# Fitting a nanobody to a deazaflavin-dependent oxidoreductase

The surface this nanobody covers is a patchwork of aromatic side chains, polar loops and a helix carrying several charged residues. It belongs to a bacterial deazaflavin-dependent oxidoreductase of the nitroreductase family.

Target sequence: MLFGDEHVRRYEETDGEVGHIWQNDAPVLILTTTGRKTGQPRKFALIYQEHEGDYVIVASKSGADSHPGWYLNLQADPEVGVQVGADKFTARARTASSAEKAELWPKMVKVWPSYDEYQEKTDRDIPVVVLERG

Starting nanobody: QVQLVETGGGLVQPGGSLRLSCTASGFTLRNYDMNWVRQAPGKGLEWLSSILGRRGTILYADSVKGRFTISRDNAKNTLYLQMNSLQPDDTAVYFCAKLEGDSPNLAFSYWGQGTQVTVSS

Folding the sequences together gives this model.
């Protein structure tokens, strides 16, 4: 049993009543991307913050030198599924500009302080992704 | 090679205490987010506590807050869980885990074999 897949399953089964709040009171959404090689949906539980009606997530992969698969998927097909609690919708994903990341990064660190350490561990510029609700 | 070894489990009476140890090899423990999780008989994994990276931010699940204390000794490359006021529903196999990925409930990259804690009257 994978730990992350259990979170997704329970989140979906309960419309987020279980799983919307994580460690450090961090809010969590379910992202559905299209697998860039298979065409199959892939789902991920990710920490988010709201910003001006949009949702913000971080492609940190705990500071690894390669991007997470879900980020590569949304670069190939930016139309993604999003579930926030019971609210399910489609969004268009985009990578924040450098200036935009500088504004959003402190907001993400507030709920998950390790993001700063993840960025220090890698030369990869960790993407901040904005999910724009259509 | 990354390896995690948990020790310190055992049988204890309700209200008792145990200190679990997790010795890491193949990586420098303080550079990574380290976790304690447990699995009670017939149940799924339950996250208990984390100590995050070099800054050492500490997080607890509500179920153990105030009773359990996570700590580490970087010179010994060892993670600890001090468990106080133990009750029968704390009976489980306890694991330390190195978490990697982009979200809560990530697949743990490396696990120990676990150590059994049994709390019975």
């Amino acid at each position: 049993m994978l730990f992350g897949d259990e979170h997704v399953r329970r989140y979906e089964e309960t419309d987020g009543e279980v799983g919307h709040i994580w460690q450090n009171d961090a809010p969590v959404l379910i992202l559905t991307t299209t697998g860039r090689k298979t065409g199959q949906p892939r789902k991920f539980a990710l920490i988010y913050q709201e910003h001006e009606g949009d949702y913000v997530i971080v492609a940190s992969k705990s500071g690894a030198d390669s991007h997470p698969g879900w980020y590569l998927n949304l670069q190939a097909d930016p139309e993604v599924g999003v579930q926030v609690g019971a609210d399910k919708f489609t969004a268009r994903a985009r990578t924040a500009s450098s200036a935009e990341k500088a504004e959003l990064w402190p907001k993400m660190v507030k709920v998950w302080p390790s993001y700063d350490e993840y960025q220090e561990k890698t030369d990869r510029d960790i993407p901040v992704v904005v999910l724009e609700r259509g | 090679q990354v390896q995690l070894v948990e020790t310190g489990g055992g049988l204890v009476q309700p209200g008792g205490s145990l200190r679990l140890s997790c010795t890491a090899s193949g990586f420098t423990l303080r550079n990574y987010d380290m976790n304690w999780v447990r699995q009670a008989p017939g149940k799924g994994l339950e996250w208990l506590s984390s100590i995050l990276g070099r800054r050492g931010t500490i997080l607890y699940a509500d179920s153990v807050k105030g009773r359990f204390t996570i700590s580490r000794d970087n010179a010994k490359n060892t993670l600890y869980l001090q468990m106080n006021s133990l009750q029968p529903d704390d009976t489980a196999v306890y694991f330390c885990a190195k978490l990697e990925g982009d979200s809560p409930n990530l697949a743990f990259s490396y696990w120990g074999q676990g150590t059994q804690v049994t709390v019975s009257s």

Initially, the binder's CDR1 and CDR2 meet the target between Trp112 and Tyr118, CDR2 and the framework cover target Gln23, and CDR3 reaches from target Trp22 to the Ser60–Ser62 loop. Numbering is sequential along each chain and follows no antibody scheme.

All structures and binding changes here are computed predictions, not observations. Each candidate makes one replacement in the current lead, the best design so far, and is judged against it.

## CDR2 beside target Gln23

S50D replaces binder Ser50, which hydrogen-bonds to target Gln23. On a quick pass, it seems to hurt predicted binding, and serine stays. The candidate cannot be placed reliably, so I can only guess that a charge is awkward where a small hydroxyl fits.

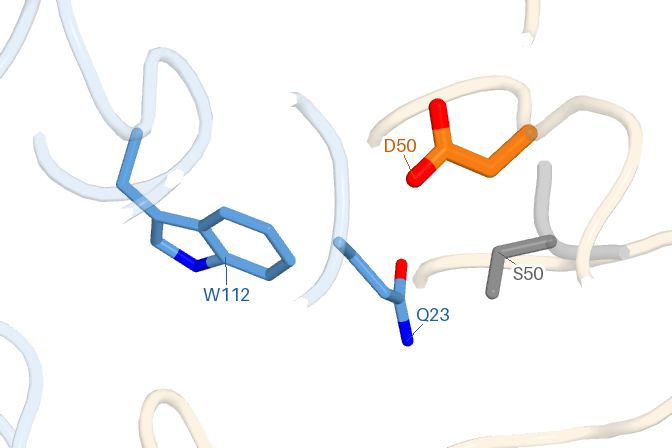
S50D is shown with the old side chain in gray, the new one in orange, and target Gln23 and Trp112 in blue. These views use one predicted model apiece and draw its polar contacts as dashes; the text goes by what most predictions agree on, which may be fewer bonds.

## The middle of CDR3

D102I replaces binder Asp102, which rests against target Ser60 and hydrogen-bonds to its side chain and to the backbone of Ser60 and Lys61. The predicted consequence is weakened binding, and the lead is unchanged. No dependable pose emerges, but isoleucine's side chain cannot accept hydrogen bonds, which is the likely cost.

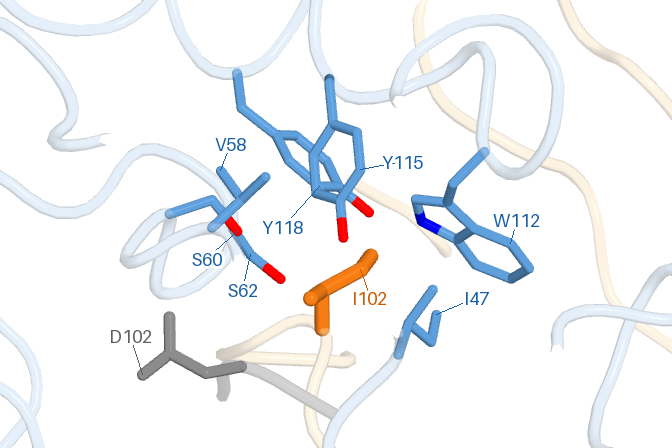
D102I is shown among target Val58, Ser60, Ser62 and Tyr115.

D102F puts an aromatic ring in place of the same aspartate at the target's Ser60 loop. Modelled binding worsens, so Asp102 remains. The geometry is again uncertain; a larger hydrophobic surface is apparently no substitute for the carboxylate.

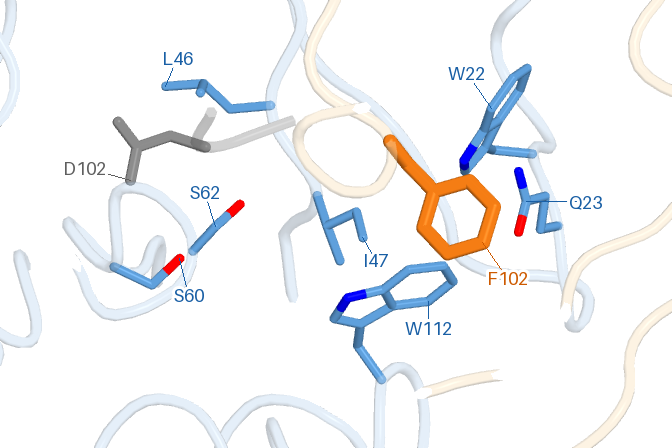
D102F is overlaid on the lead's pose near target Trp22, Ile47, Ser60 and Trp112.

N105V changes binder Asn105, which has no consistent partner on the target. At first look it seems neutral for predicted binding, and it is not adopted. Without a trustworthy placement, it says little about what this position prefers.

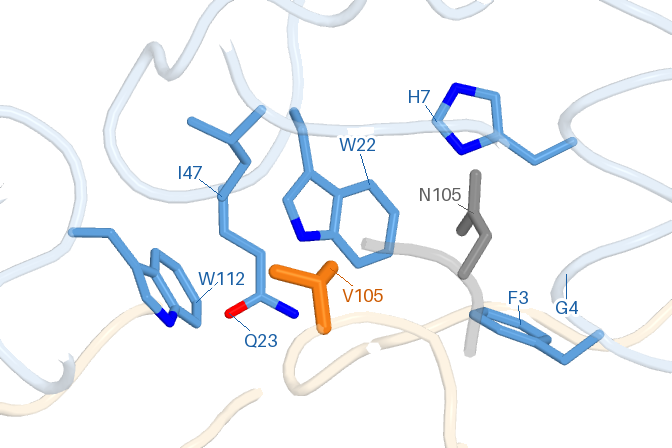
N105V is overlaid on the lead's pose near target Phe3, Gly4, His7 and Trp22.

S103A removes the hydroxyl of binder Ser103, another residue without a lasting target contact. The computed consequence is strengthened binding, and this candidate becomes the current lead. Ala103 nestles against target Trp22 and Trp112, and its backbone hydrogen-bonds to that of target Ile47. Binder Ser50 loses its bond to target Gln23, and binder Asp102 its packing on target Ser60. A methyl group probably suits these greasy surroundings better than a hydroxyl that must shed water.

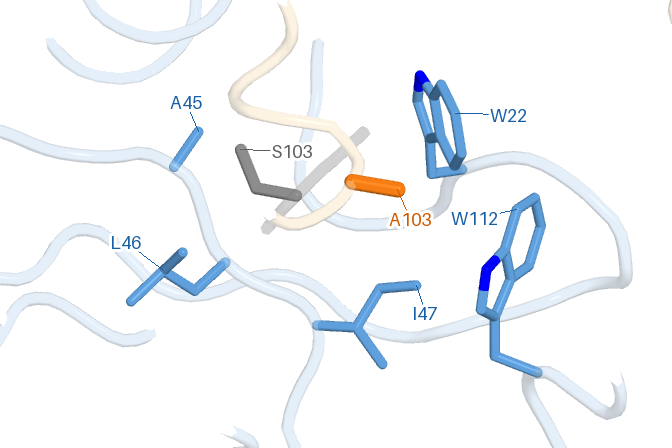
S103A is shown with target Trp22, Ile47 and Trp112.

P104E replaces binder Pro104, which lies against target His7, Trp22, Val28, Ala45 and Leu46 and shares a backbone hydrogen bond with target Gly4. Predicted binding worsens, and the lead keeps proline. The model settles on no clear arrangement, but trading a well-packed ring for a charge in a largely nonpolar site is plausibly expensive.

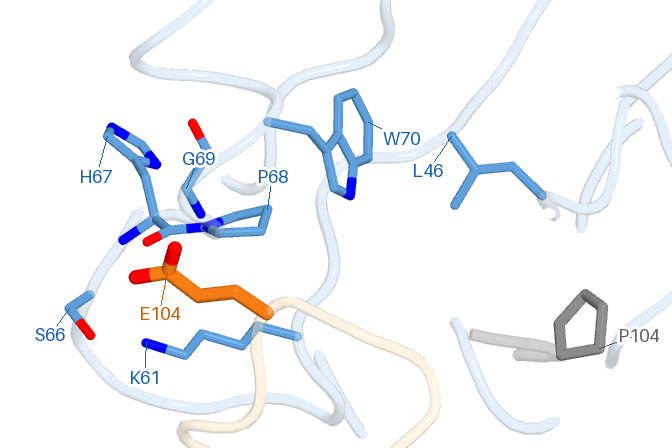
P104E is overlaid on the lead's pose near target Leu46, Lys61, Pro68 and Trp70.

## CDR1 and CDR3 along the target helix

Y32F takes the hydroxyl from binder Tyr32, which only grazes target Lys121. A quick pass suggests no change in predicted binding, so tyrosine stays. Phe32 brushes the same lysine, implying that the hydroxyl contributes little.

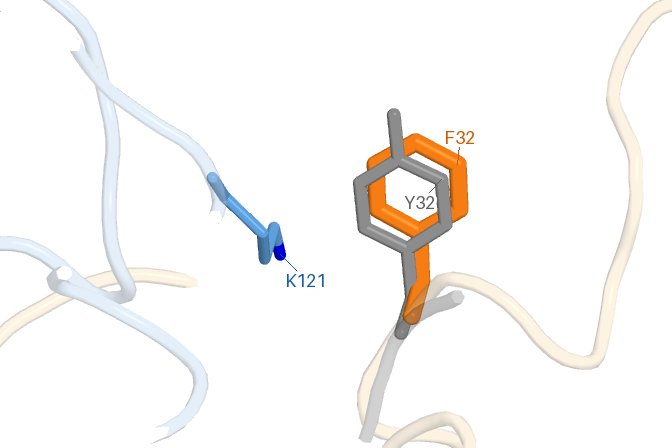
Y32F is shown beside target Lys121.

G101I adds a side chain at binder Gly101, whose backbone hydrogen-bonds to target Ser62. The result is stronger predicted binding, and the replacement is carried forward. Ile101 packs among target Trp22, Trp112, Tyr115 and Tyr118, keeps the Ser62 bonds and adds a backbone bond to target Lys61. Filling this aromatic pocket is the likely benefit, though the whole pose also shifts.

In the new arrangement, binder Asp33 bonds to target Ser114, binder Ser50 regains target Gln23, and binder Leu99 meets target Trp22. Meanwhile, binder Leu59 leaves target Trp112, and binder Asp102 releases the backbone of target Ser60 and Lys61.

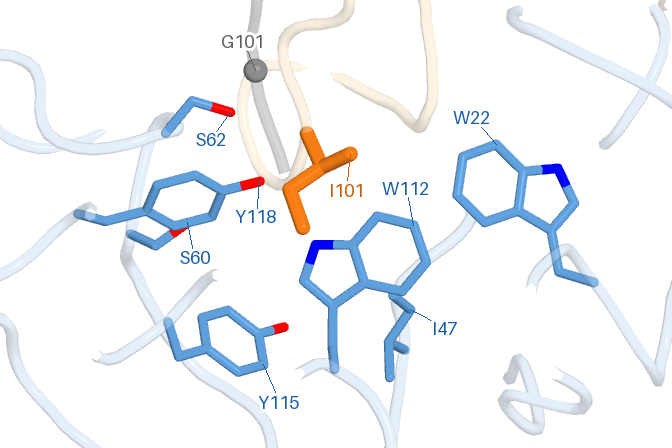
G101I is shown among target Trp22, Trp112, Tyr115 and Tyr118.

## The base of CDR3 and the flank of CDR2

F108G removes the side chain of binder Phe108, which leans on target Phe3. Computed binding worsens sharply, and the lead stands. Gly108 makes no persistent contact, and binder Leu99 leaves target Trp22 and Trp112 for Phe3. Binder Pro104 picks up target Gly4, while binder Ile101 loses its bond to target Lys61. The ring may therefore brace CDR3 as well as touch the target.

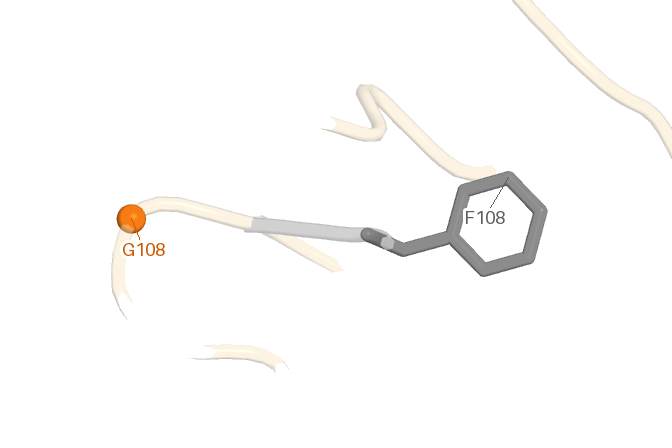
F108G is shown with the old binder laid onto the new pose and no target residue close enough to draw.

L59Y replaces binder Leu59, which sits against target Gln23 and Asn24. On a first reading, it seems to hurt predicted binding badly, so leucine stays. Tyr59 retains only Gln23, while binder Asp33 loses target Ser114 and binder Leu99 loses target Trp112. Perhaps the longer, rigid ring nudges the binder out of register.

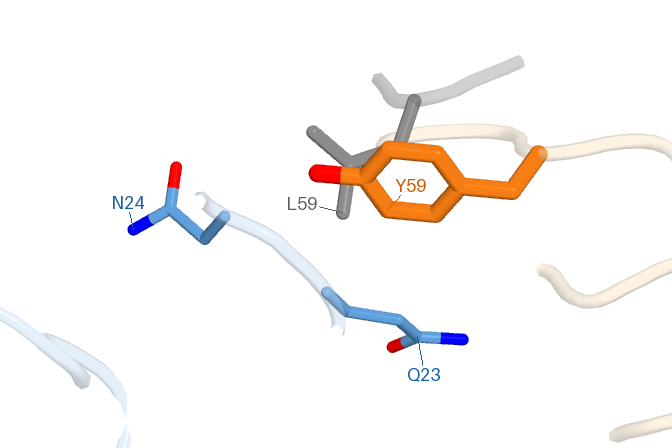
L59Y is shown beside target Gln23 and Asn24.

T57M lengthens binder Thr57, which has no stable contact with the target. The expected consequence is strengthened binding, making this the current lead. Met57 reaches target Pro113, and binder Arg55 gains packing against target Glu117 and a salt bridge to Glu120. Binder Leu59 slips off target Gln23, and binder Ile101 loses its bond to target Lys61. The flexible, nonpolar chain probably spans a gap that threonine cannot.

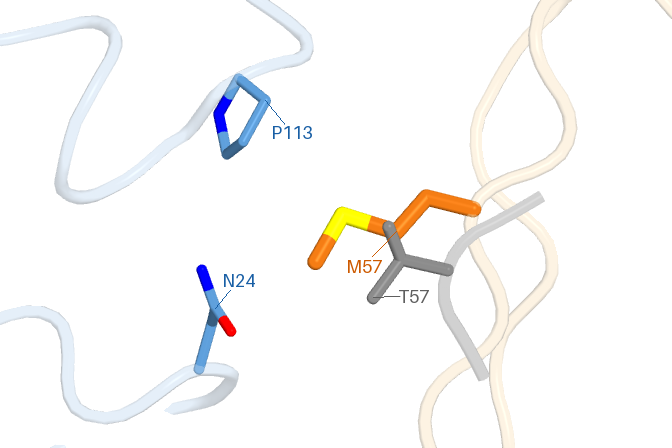
T57M is shown with target Asn24 and Pro113.

## CDR3 between the target's Ser60 loop and N-terminus

A103S restores serine at binder Ala103, whose backbone now hydrogen-bonds to target Trp70. Predicted binding worsens greatly, and alanine is retained. There is no reliable structure to inspect, but the result agrees with the earlier inference that a hydroxyl is unwelcome here.

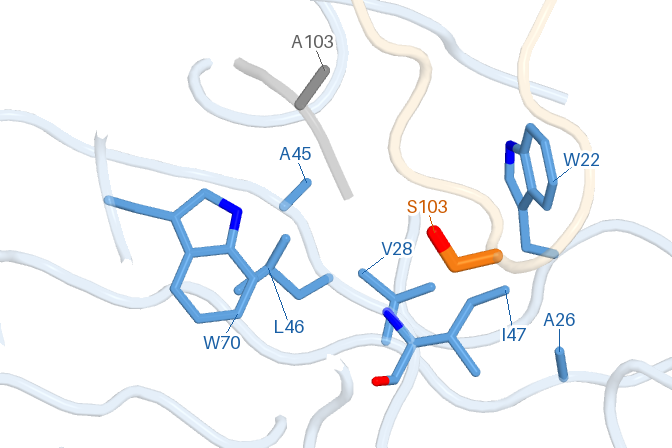
A103S is overlaid on the lead's pose near target Trp22, Val28, Ile47 and Trp70.

D102Y replaces binder Asp102, which now touches target Ser60, hydrogen-bonds to Ser60 and Tyr115, and bonds through its backbone to target Trp70. A quick look points to much weaker predicted binding, and the candidate is dropped. Its placement is unresolved; tyrosine is probably unable to reproduce the bonds of a compact carboxylate.

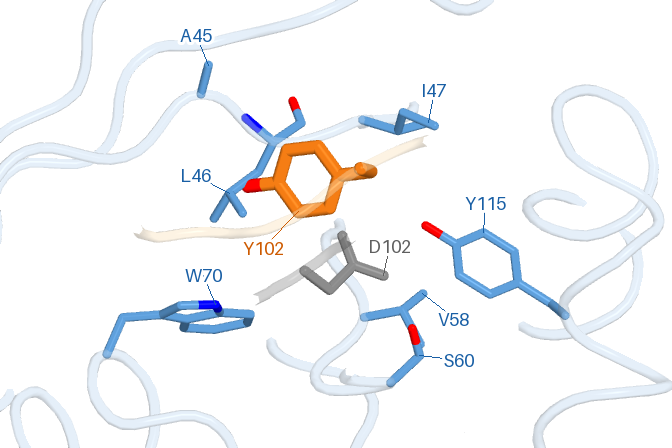
D102Y is overlaid on the lead's pose near target Val58, Ser60, Trp70 and Tyr115.

N105Y changes binder Asn105, which by now rests on target Gly4 and hydrogen-bonds to target Asp5 and the Ala45 backbone. The modelled consequence is greatly weakened binding, so asparagine stays. Tyr105 keeps Gly4 but loses those bonds. Also gone are binder Asn35's bond to target Gln23 and the packing of binder Ile101 and Leu106 on target Tyr115 and Ile47, respectively. Asparagine seems to have acquired a polar role that it lacked when valine was tolerated.

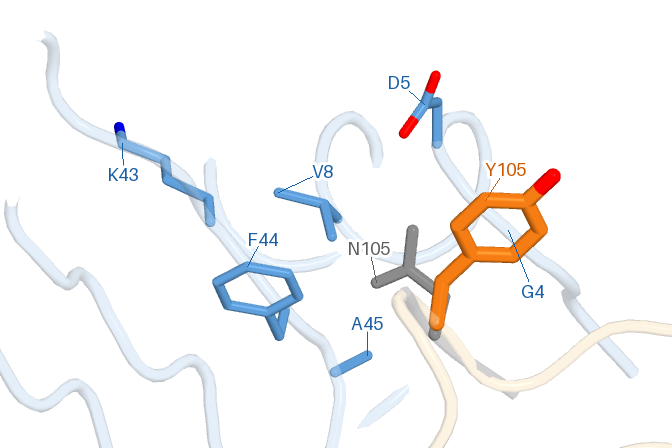
N105Y is shown with target Gly4, Asp5 and Ala45.

D102T puts a small, neutral, polar residue in place of binder Asp102, the partner of target Ser60, Tyr115 and Trp70. Computed binding worsens markedly, and aspartate remains. No convincing pose is found. Since threonine fares poorly along with the bulkier residues, the site probably depends on the carboxylate's charge or geometry.

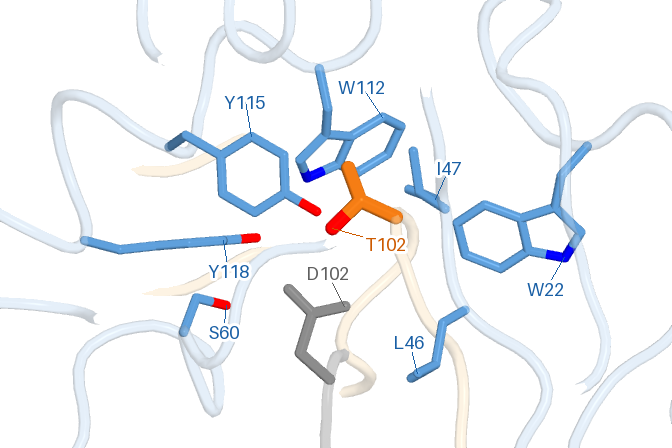
D102T is overlaid on the lead's pose near target Ser60, Trp112, Tyr115 and Tyr118.

## Around target Tyr118

D33Y replaces binder Asp33, which hydrogen-bonds to target Ser114 and Tyr118 and lies against the latter. At first pass, it seems to hurt predicted binding severely and is set aside. The complex is too uncertain to read, though a short acceptor plausibly fits between these target hydroxyls where a ring cannot.

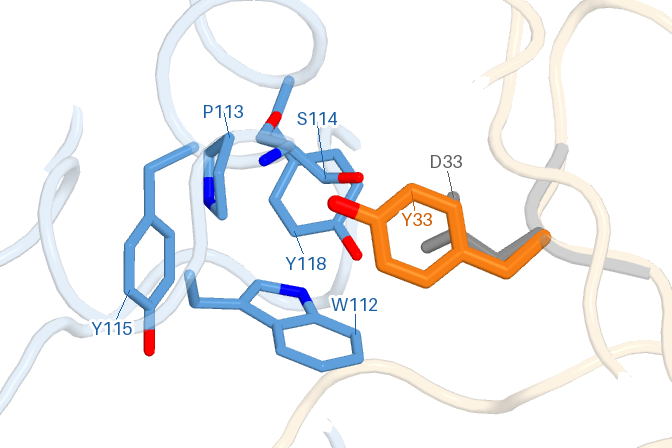
D33Y is overlaid on the lead's pose near target Trp112, Ser114 and Tyr118.

I101M puts an unbranched chain in place of binder Ile101, which sits among target Trp22, Trp112, Tyr115 and Tyr118. The consequence is far weaker predicted binding, and isoleucine stays. In a shifted pose, Met101 keeps the backbone bonds to target Ser62 but exchanges the pocket for target Phe3. Binder Leu59 and Asp102 recover some earlier contacts, yet binder Asp33 loses target Ser114, and binder Asn35 and Ser50 lose target Gln23. The pocket appears to select for shape as well as hydrophobicity.

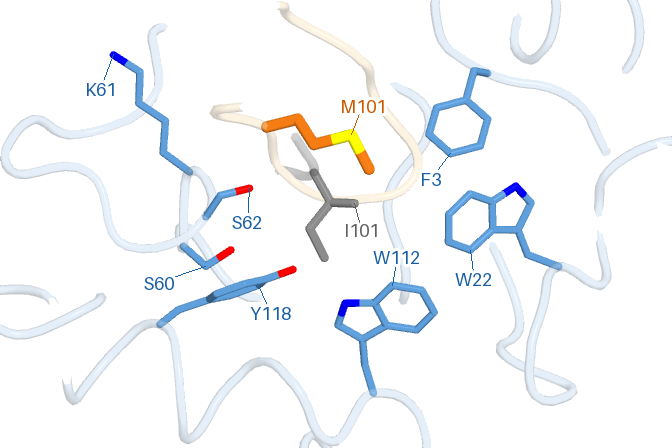
I101M is shown with target Phe3, Trp22, Ser62, Trp112 and Tyr118.

## CDR3 beside the target's Phe44 strand

P104E is tried again, now in a lead where binder Pro104 only skims target Phe44 and Ala45. Predicted binding improves, and the candidate becomes the current lead. Glu104 forms a salt bridge with target Arg42, and binder Ile101 regains its backbone bond to target Lys61. The contrast with the earlier attempt probably reflects the loop's changed seating: proline has little packing left to lose, and a positive partner is within reach.

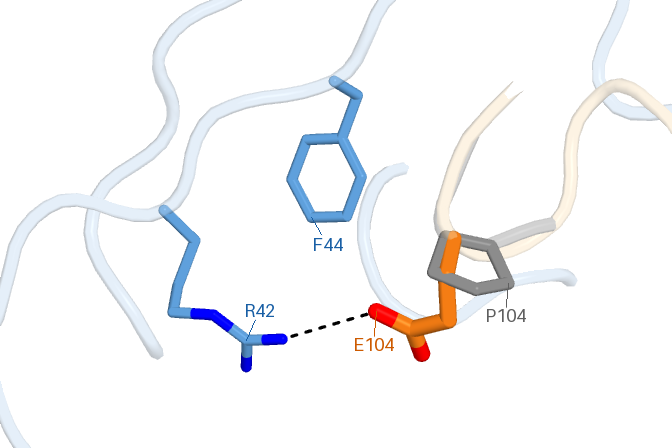
P104E is shown with target Arg42 and Phe44.

## The whole interface

The best design overall carries T57M, G101I, S103A and P104E. It is predicted to bind far better than the starting nanobody, and its interface is modelled with confidence.

Final nanobody: QVQLVETGGGLVQPGGSLRLSCTASGFTLRNYDMNWVRQAPGKGLEWLSSILGRRGMILYADSVKGRFTISRDNAKNTLYLQMNSLQPDDTAVYFCAKLEIDAENLAFSYWGQGTQVTVSS

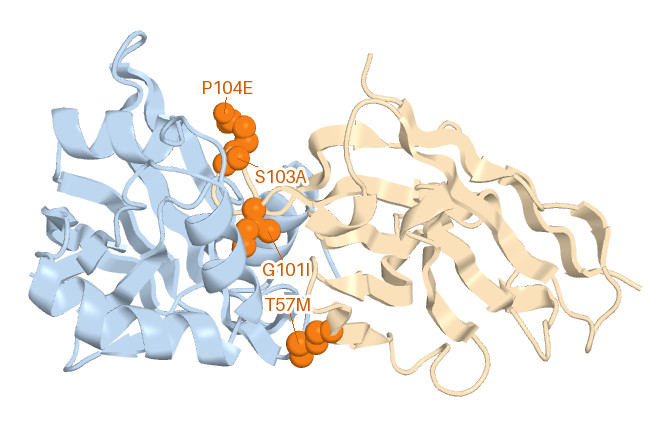
The final complex is shown with the target in pale blue, the binder in pale orange, and side chains that differ from the start as orange spheres.

The predictions favor a binder anchored through CDR3, with branched, nonpolar Ile101 in the target's aromatic pocket, the Asp102 carboxylate at target Ser60 and Tyr115, and a small, hydroxyl-free Ala103. With the loop seated this way, they also favor acidic Glu104 facing target Arg42, the Asn105 amide at target Asp5 and Ala45, and aromatic Phe108 on target Phe3. Outside CDR3, they prefer short, polar Asp33 at target Ser114 and Tyr118, neutral Ser50 at target Gln23, and nonpolar Met57 and Leu59 against target Pro113 and Asn24, respectively.

On the binder, they argue against tyrosine at 33, 59 or 105, aspartate at 50, methionine at 101, serine at 103, and loss of either the carboxylate at 102 or the ring at 108. A negative charge at 104 is favored only once that position has left its nonpolar niche and can reach target Arg42.